Our target was a bacterial anti-sigma factor antagonist.

Here is its sequence: MNPEVKVFQPSNILDSVSTASLSQDIDTALKSGVKQMLIDLQGVTFIDSSGLGGLVSSFKSVRSSGGNISLCSINEQPRMLLEITGIDQVFDIYPSQQEFAQNFAPST

And here is the binder we started from: SEDEEAVRKAFELVIELIVKKLNRKKNGSKSGFKDKSEEEKEKIVKLLKKGIKYFFGDDYEDAEENFEEKLEKL

The two are predicted to dock like this:
């Protein structure tokens, strides 16, 4: 991953507790000047309503600061949830961190 | 802010409905969006749209809006 991108890897269930932790980590990265972020959802098998709420709130915060936040490696339940809500059309979503890196590599 | 918290709470309530329906894996359940009154359906769609617009704003402007059709299929 290029040095200007911060990667976050939540695991298991994205719920009120884990999204609060993720949001805090994202906030810290924003304050340190990080403008490009990637959330790797490979380890996330389920997103509940509080988890999605926190995720979209973080998206708003990052975009309001002039940054961007992308997703990758989404599993079945998260994918269906994002598709039914239309949120998949707003997030940049990649099959993997490797595919994401191909789009953000400063060379080649 | 207090407005963001209220919008988020309403959004999460609507999302909870969706999450529960997806988790059941059954098509054709008698409980769900399609069995609700027209007034309830309109309220659910309105709250979903309000939340999406609030959190995504300009990033959402070109996104497809067919929530009623999608929710009917749950």
């Amino acid at each position: 991953m290029n040095p200007e991108v911060k990667v976050f890897q939540p695991s298991n269930i994205l719920d009120s507790v884990s999204t609060a932790s993720l949001s805090q980590d994202i906030d810290t990265a924003l304050k340190s000047g990080v403008k490009q972020m990637l959330i790797d959802l490979q380890g996330v098998t389920f997103i509940d309503s509080s988890g999605l709420g926190g995720l979209v709130s973080s998206f708003k915060s990052v975009r309001s600061s002039g940054g961007n936040i992308s997703l990758c490696s989404i599993n079945e339940q998260p994918r269906m949830l994002l598709e039914i809500t239309g949120i998949d059309q707003v997030f940049d979503i990649y099959p993997s961190q490797q595919e994401f890196a191909q789009n953000f590599a400063p060379s080649t | 802010s207090e407005d963001e918290e209220a919008v988020r709470k309403a959004f999460e309530l609507v999302i909870e409905l969706i999450v529960k329906k997806l988790n059941r894996k059954k098509n054709g359940s008698k409980s769900g969006f399609k069995d609700k009154s027209e007034e309830e359906k309109e309220k659910i769609v309105k709250l979903l749209k309000k939340g999406i617009k609030y959190f995504f704003g300009d990033d959402y402007e070109d996104a497809e809006e067919n929530f009623e059709e999608k929710l009917e299929k749950l």

Whatever I say about structures or binding came from computational prediction, and none of it was measured in a laboratory.

## Mutant 1

For the F56L+D59E+A63I variant, predicted binding deteriorated sharply from the starting design. Binder F56, on the second helix, had sat against a hydrophobic patch of target V56, F59, I87, V90 and F91. On the binder's third helix, D59 had formed a salt bridge with target R63, while A63 only grazed the surface. The mutant had no reliable pose. Leucine may have covered the patch poorly, but I can't separate the edits.

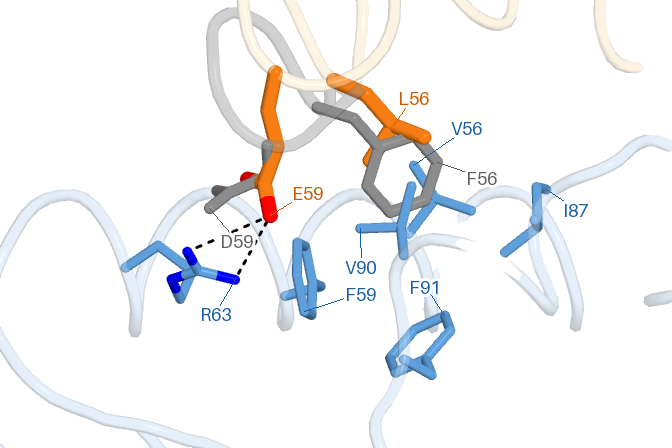
Here are F56L+D59E near target V56, F59, R63 and F91, with old side chains in gray, new ones in orange and target residues in blue. In every panel, a dashed line is a polar contact in that particular model; the discussion ignores those that don't recur across predictions.

## Mutant 2

Introducing E4V+A63Y into the binder greatly decreased its predicted affinity. Binder E4, on the first helix, had hydrogen-bonded to target S57, which a valine side chain cannot do. Tyrosine also added bulk where alanine had brushed target Q89 and V90. Either could have mattered, but no dependable pose emerged to tell us.

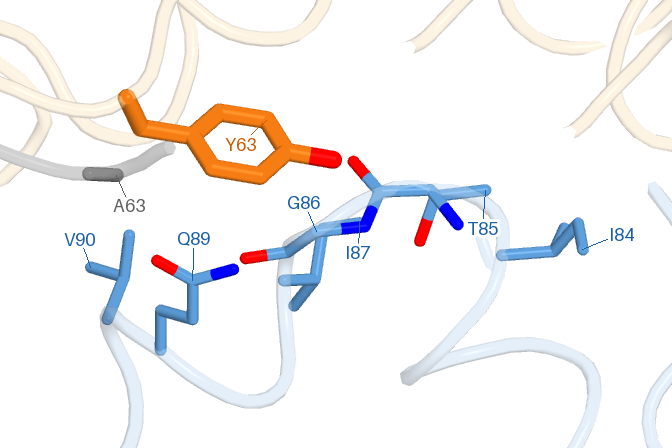
This is A63Y laid onto the earlier design's pose, beside target G86, Q89 and V90.

## Mutant 3

Under E12K+V19I+A63I, computed affinity went down steeply. On the binder's first helix, E12 had rested against target S49, S50 and G53, and V19 against target F46, D48 and L81. So we had a charge reversal together with larger side chains at binder positions 19 and 63. The mutant could not be placed with confidence, leaving the cause open.

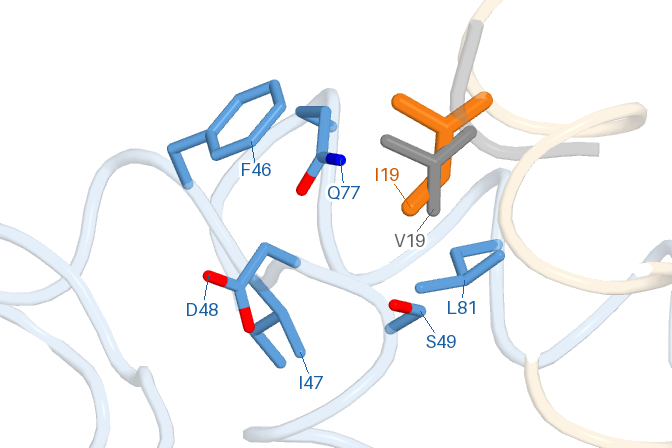
Here is V19I, with target F46, D48 and L81.

## Mutant 4

With E12K+I52L+E64D in place, modelled binding was weaker than for the best design so far, still our starting sequence. Binder K12 merely skimmed target S49, giving up glutamate's contacts with S50 and G53. Binder E64 had hydrogen-bonded through its backbone to target Q89, whereas D64 made no lasting contact. Binder L52 still met target I87, but binder F11 lost target L52. I suspect those lost contacts contributed.

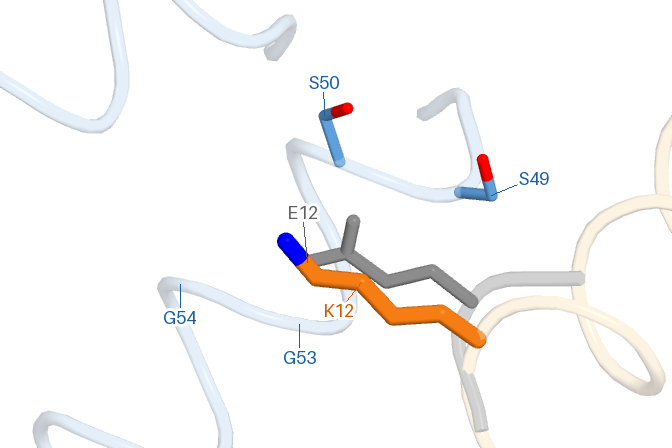
You can see E12K alongside target S49, S50 and G53.

## Mutant 5

For the I15R+E64L+F67E variant, binding probably deteriorated a great deal. The pose moved, and binder position 15 traded target S49 and L52 for F46. Binder L64 lost the bond to target Q89, and E67 hardly reached target T85, where phenylalanine had packed. Notice that charges replaced hydrophobic side chains at positions 15 and 67. Burying a charge is costly, which may explain the result.

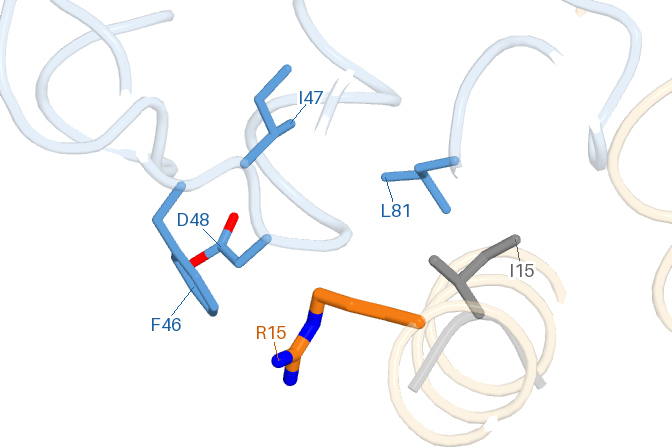
This is I15R near target F46, D48 and L81, with the old binder laid onto the new pose.

## Mutant 6

Introducing F11I+Y54L+L74R cut the binder's expected affinity severely. These edits were spread across the interface: binder F11 had touched target L52 and V56, binder Y54 had lain against target K60, and the binder's terminal L74 had met target I84. Losing aromatic surface and a hydrophobic end might have loosened the fit, though there was no trustworthy pose to inspect.

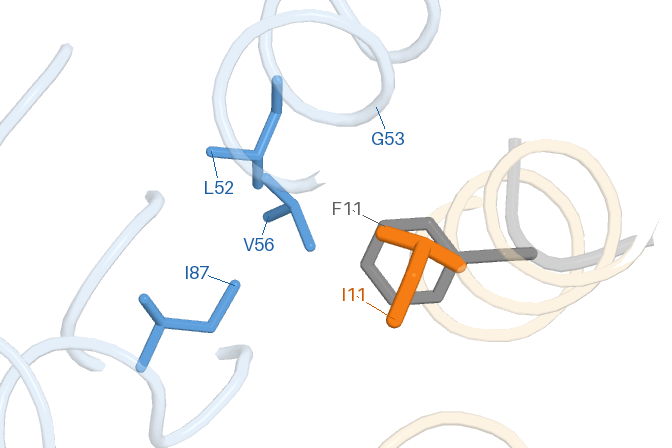
Here is F11I, with target L52, G53, V56 and I87.

## Mutant 7

Under L13Q+D59E, predicted affinity held about steady. Binder position 13 made no persistent contact with either side chain. Binder E59 kept the salt bridge to target R63, although it no longer packed against target F59. Apparently either acid could serve here, which makes D59E a less likely culprit in the first mutant. We stayed with the starting design.

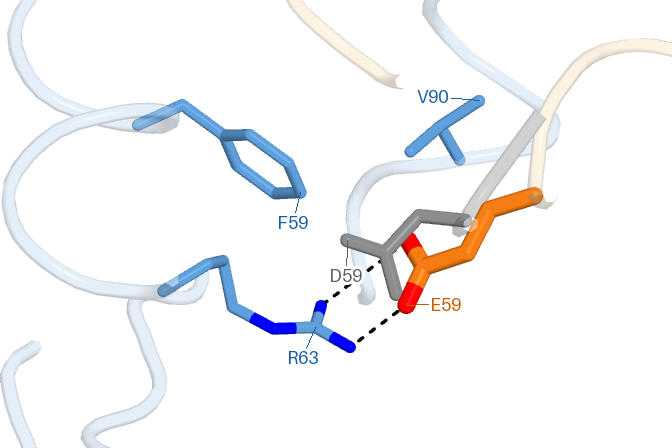
This view shows D59E beside target F59, R63 and V90.

## Mutant 8

With I18Y+D59W in place, computed binding was weaker than for the best design so far. Binder W59 lay against target F59 and R63, but had no charge for a salt bridge. On the binder's first helix, position 18 left target L81 and I84 for Q77 and M80. The whole pose shifted, with binder F11 gaining contacts while E12 and I15 lost some. Either edit could have been responsible.

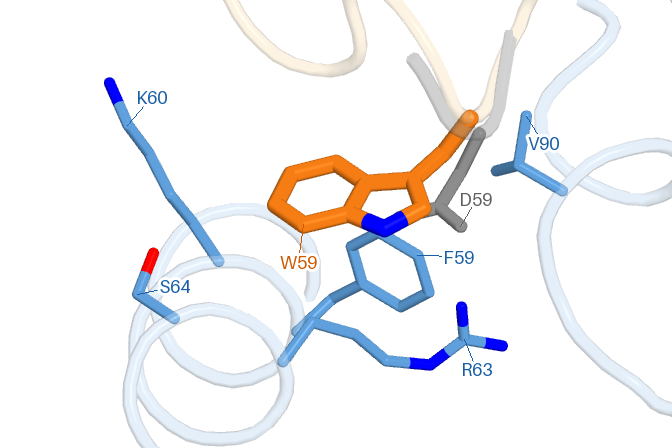
Here is D59W, with target F59, K60 and R63.

## Mutant 9

For the D3S+F56M+F67L variant, binding to the target probably improved. Binder position 3 had no steady contact before or after. Binder M56 held target F59, I87, V90 and F91, though not V56 in this model, and binder L67 kept target T85. Elsewhere, binder Y60 gained a hydrogen bond to the backbone of target T85, binder F11 reached target G53, and binder D59 reached target V90.

Perhaps flexible methionine and smaller leucine let their neighbours settle, but no single edit can take the credit. All three were carried forward in the new best design so far.

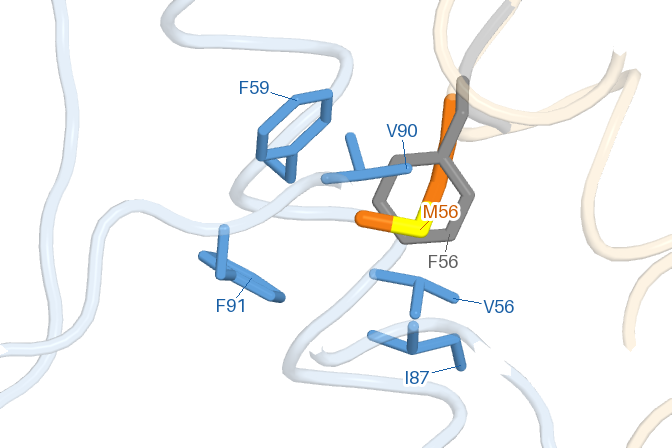
You can see F56M among target V56, F59, I87, V90 and F91.

## Mutant 10

Introducing E4K+D59N into that new binder decreased its predicted affinity drastically. Binder E4 had bonded to target S57, and binder D59 had paired with target R63. Asparagine has roughly aspartate's shape without its charge, so a lost salt bridge is a tempting explanation. But position 4 reversed its charge too, and the pose was too uncertain to decide.

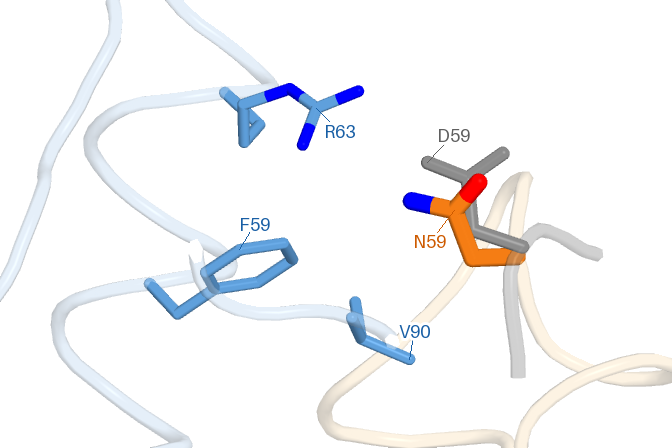
This is D59N laid onto the earlier design's pose, near target F59, R63 and V90.

## Mutant 11

Under E16H+Y54L, modelled affinity fell a long way. Binder E16 had only brushed target S49, whereas binder Y54 had packed against target K60, and an aromatic ring suits lysine's long carbon chain. Both mutants containing Y54L lacked a reliable pose, so I suspect the ring mattered, although that edit never came alone.

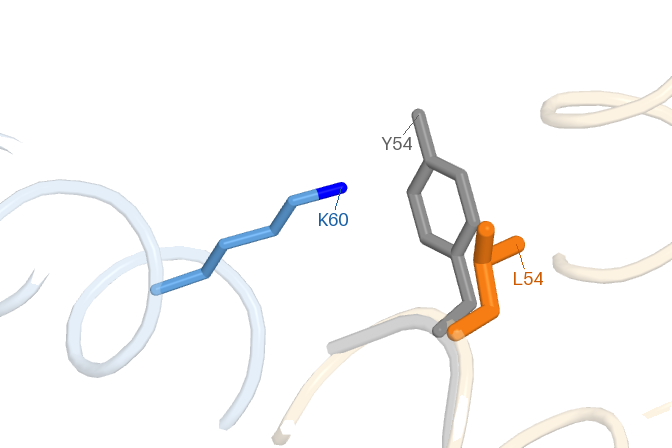
Here is Y54L next to target K60.

## Mutant 12

With F55L+A63G in place, binding was predicted to be far weaker than for the best design so far. Binder F55, on the second helix, had spanned target V56, S57 and K60, and binder A63 by now rested on target Q89. No convincing pose remained. Leucine offers less surface than phenylalanine, and glycine tends to destabilize helices, so both are plausible causes.

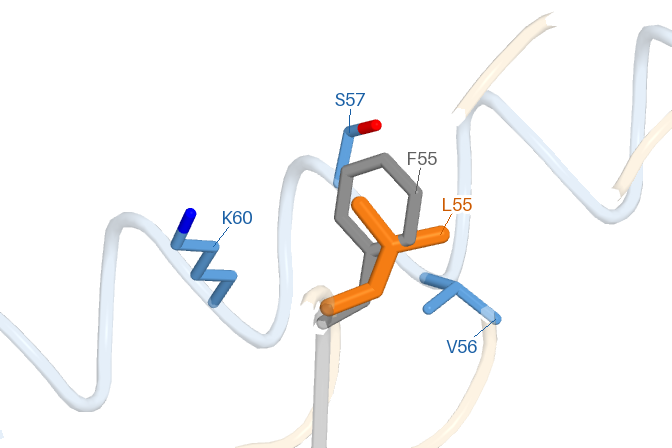
This view shows F55L with target V56, S57 and K60.

## Mutant 13

For the F11Y+E12D+E64R variant, expected binding deteriorated badly. Binder F11 had covered target L52, G53 and V56, a nonpolar surface that may not welcome tyrosine's hydroxyl. Aspartate shortened the binder's reach toward target S49 and S50, and arginine reversed the charge beside target G86. Those are only possibilities, because the complex could not be modelled confidently.

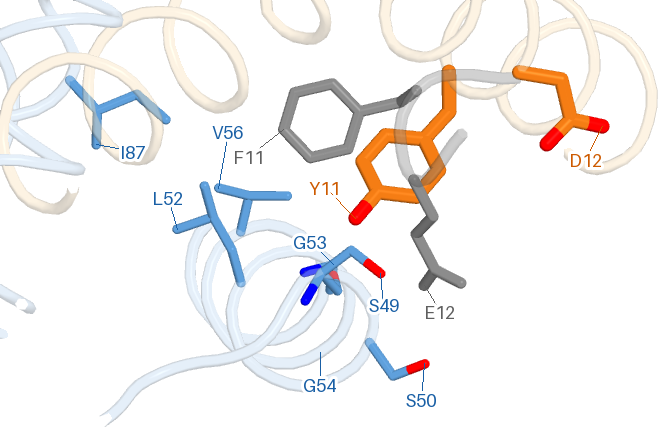
Here are F11Y+E12D laid onto the earlier design's pose, with target S49, S50, L52, G53 and V56.

## Mutant 14

Introducing F11L+Y60F into the binder decreased its computed affinity. Binder L11 kept target L52 but lost G53 and V56. Binder F60 packed against target G86, Q89 and V90, yet lacked tyrosine's hydroxyl and the hydrogen bond to target T85. The binder also shifted, gaining contacts through V14 and I15 while E12 came away. Both the smaller side chain and the missing bond may have counted.

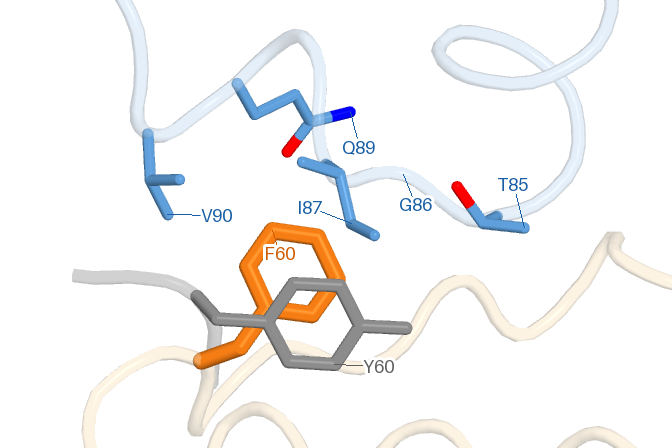
You can see Y60F beside target T85, G86, Q89 and V90.

## Mutant 15

Under Y60F+L67F, predicted affinity dropped sharply. Binder position 60 again lost its bond to the backbone of target T85, and this time touched only target V90. Binder position 67, back to its original phenylalanine, still met target T85. Taken with the previous mutant, this suggests the hydroxyl was valuable, though the bulk at 67 may have added to the cost.

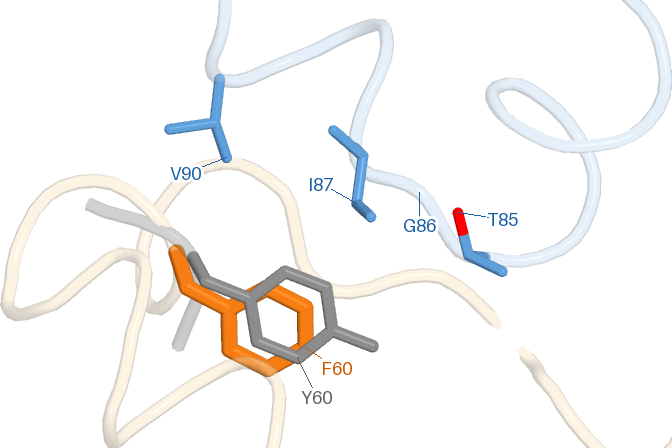
Here is Y60F, with target T85, G86, I87 and V90.

## Mutant 16

With I15V+K70R in place, modelled binding was stronger than for the best design so far. Binder K70, on the third helix, had hydrogen-bonded to the backbone of target E83. Arginine extended that to the backbones of target E83, I84 and T85, while still lying against I84. Its broad guanidinium group can donate to neighbouring carbonyls, which is my likeliest explanation.

Still, the edits came together. Binder V15 kept target S49 and L52, while binder F11 lost target V56. Both edits were carried forward.

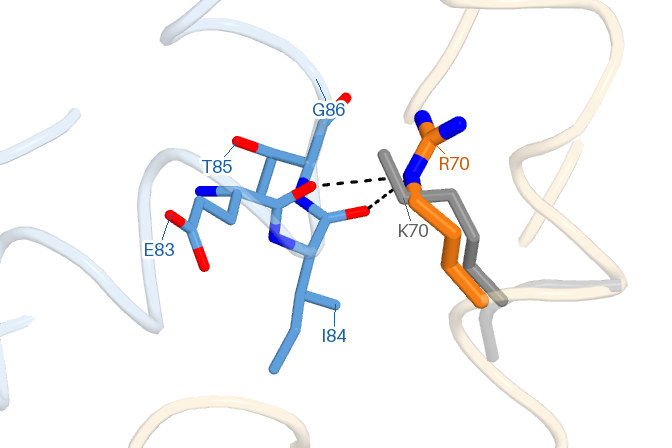
This is K70R alongside target E83, I84 and T85.

## Mutant 17

For the I18Y+M56Y variant, binding probably deteriorated greatly from that updated design. Binder Y18 lost target I84 and spread over F46, Q77, M80 and L81. Binder Y56 gained a hydrogen bond to the backbone of target T85 but gave up target F59 and F91. The pose moved, and binder R8 and E12 lost target G53. Both mutants with I18Y shifted, hinting that tyrosine was too bulky there. Notice, too, that a new hydrogen bond did not guarantee a gain.

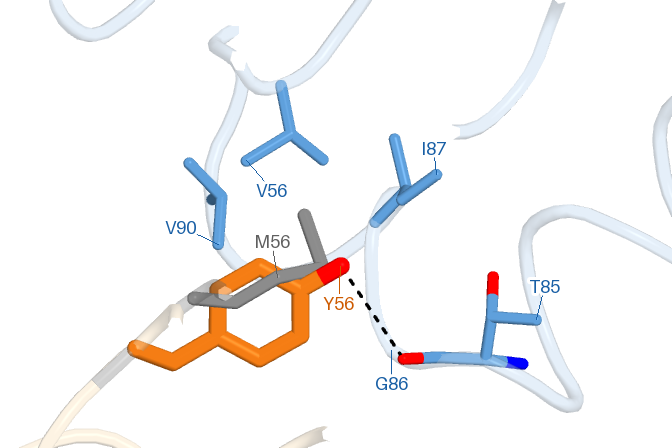
Here is M56Y near target V56, T85, I87 and V90, with the old binder laid onto the new pose.

## Mutant 18

Introducing N23Q+A63I into the binder lowered its predicted affinity. Binder Q23, in the loop after the first helix, touched target F46 just as asparagine had. Binder I63 likewise kept alanine's contacts with target G86 and Q89. Both side chains grew, but the contacts don't explain this result.

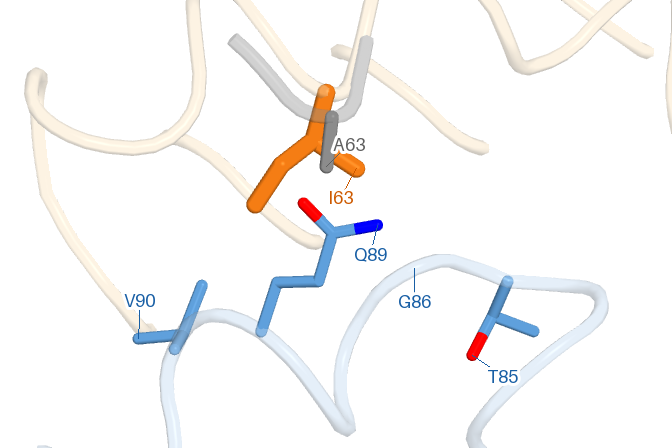
This view shows A63I with target G86, Q89 and V90.

## What this target wants

The best design overall was mutant 16, carrying D3S+I15V+F56M+F67L+K70R. It was predicted to bind far better than the start, with a confidently modelled interface.

Here is its sequence: SESEEAVRKAFELVVELIVKKLNRKKNGSKSGFKDKSEEEKEKIVKLLKKGIKYFMGDDYEDAEENLEERLEKL

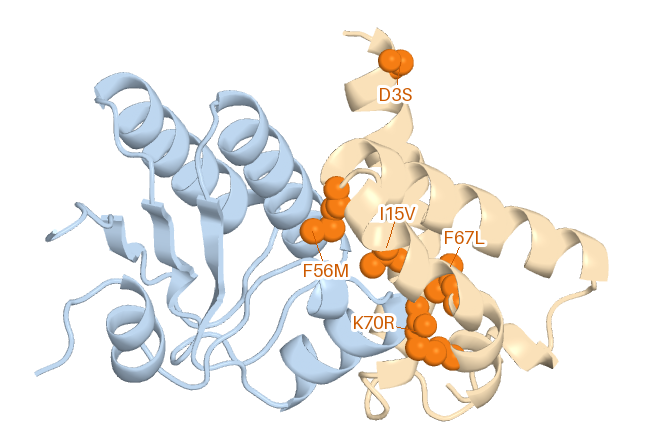
This is the whole final complex, with the target in pale blue, the binder in pale orange and the side chains that differ from the start as orange spheres.

So what did the predictions favor, remembering that edits always came in groups? On the binder's first helix, they favored phenylalanine at 11 against target L52 and G53, and glutamate at 12 beside target S49 and S50. Aliphatic side chains at binder positions 15, 18, 19 and 22 covered the surface around target F46, L52, L81 and I84.

On the binder's second helix, they favored aromatic rings at 54 and 55 by target K60, and a flexible, hydrophobic methionine at 56 against target F59, I87, V90 and F91. On the third, they favored an acid at 59 for target R63, alanine at 63 and leucine at 67. Binder Y60 and R70 supplied hydrogen bonds to the target's backbone between E83 and T85.

The predictions went against mutants that put charges at binder positions 15 and 67, removed the acid at 59, or replaced the rings at 11, 54 or 55 with aliphatic side chains. They also disfavored those that changed binder E12 or A63, put tyrosine at 18, or took the hydroxyl from Y60. What they preferred was a binder that covered the hydrophobic surface without extra bulk and offered polar partners to the target's R63 and its backbone.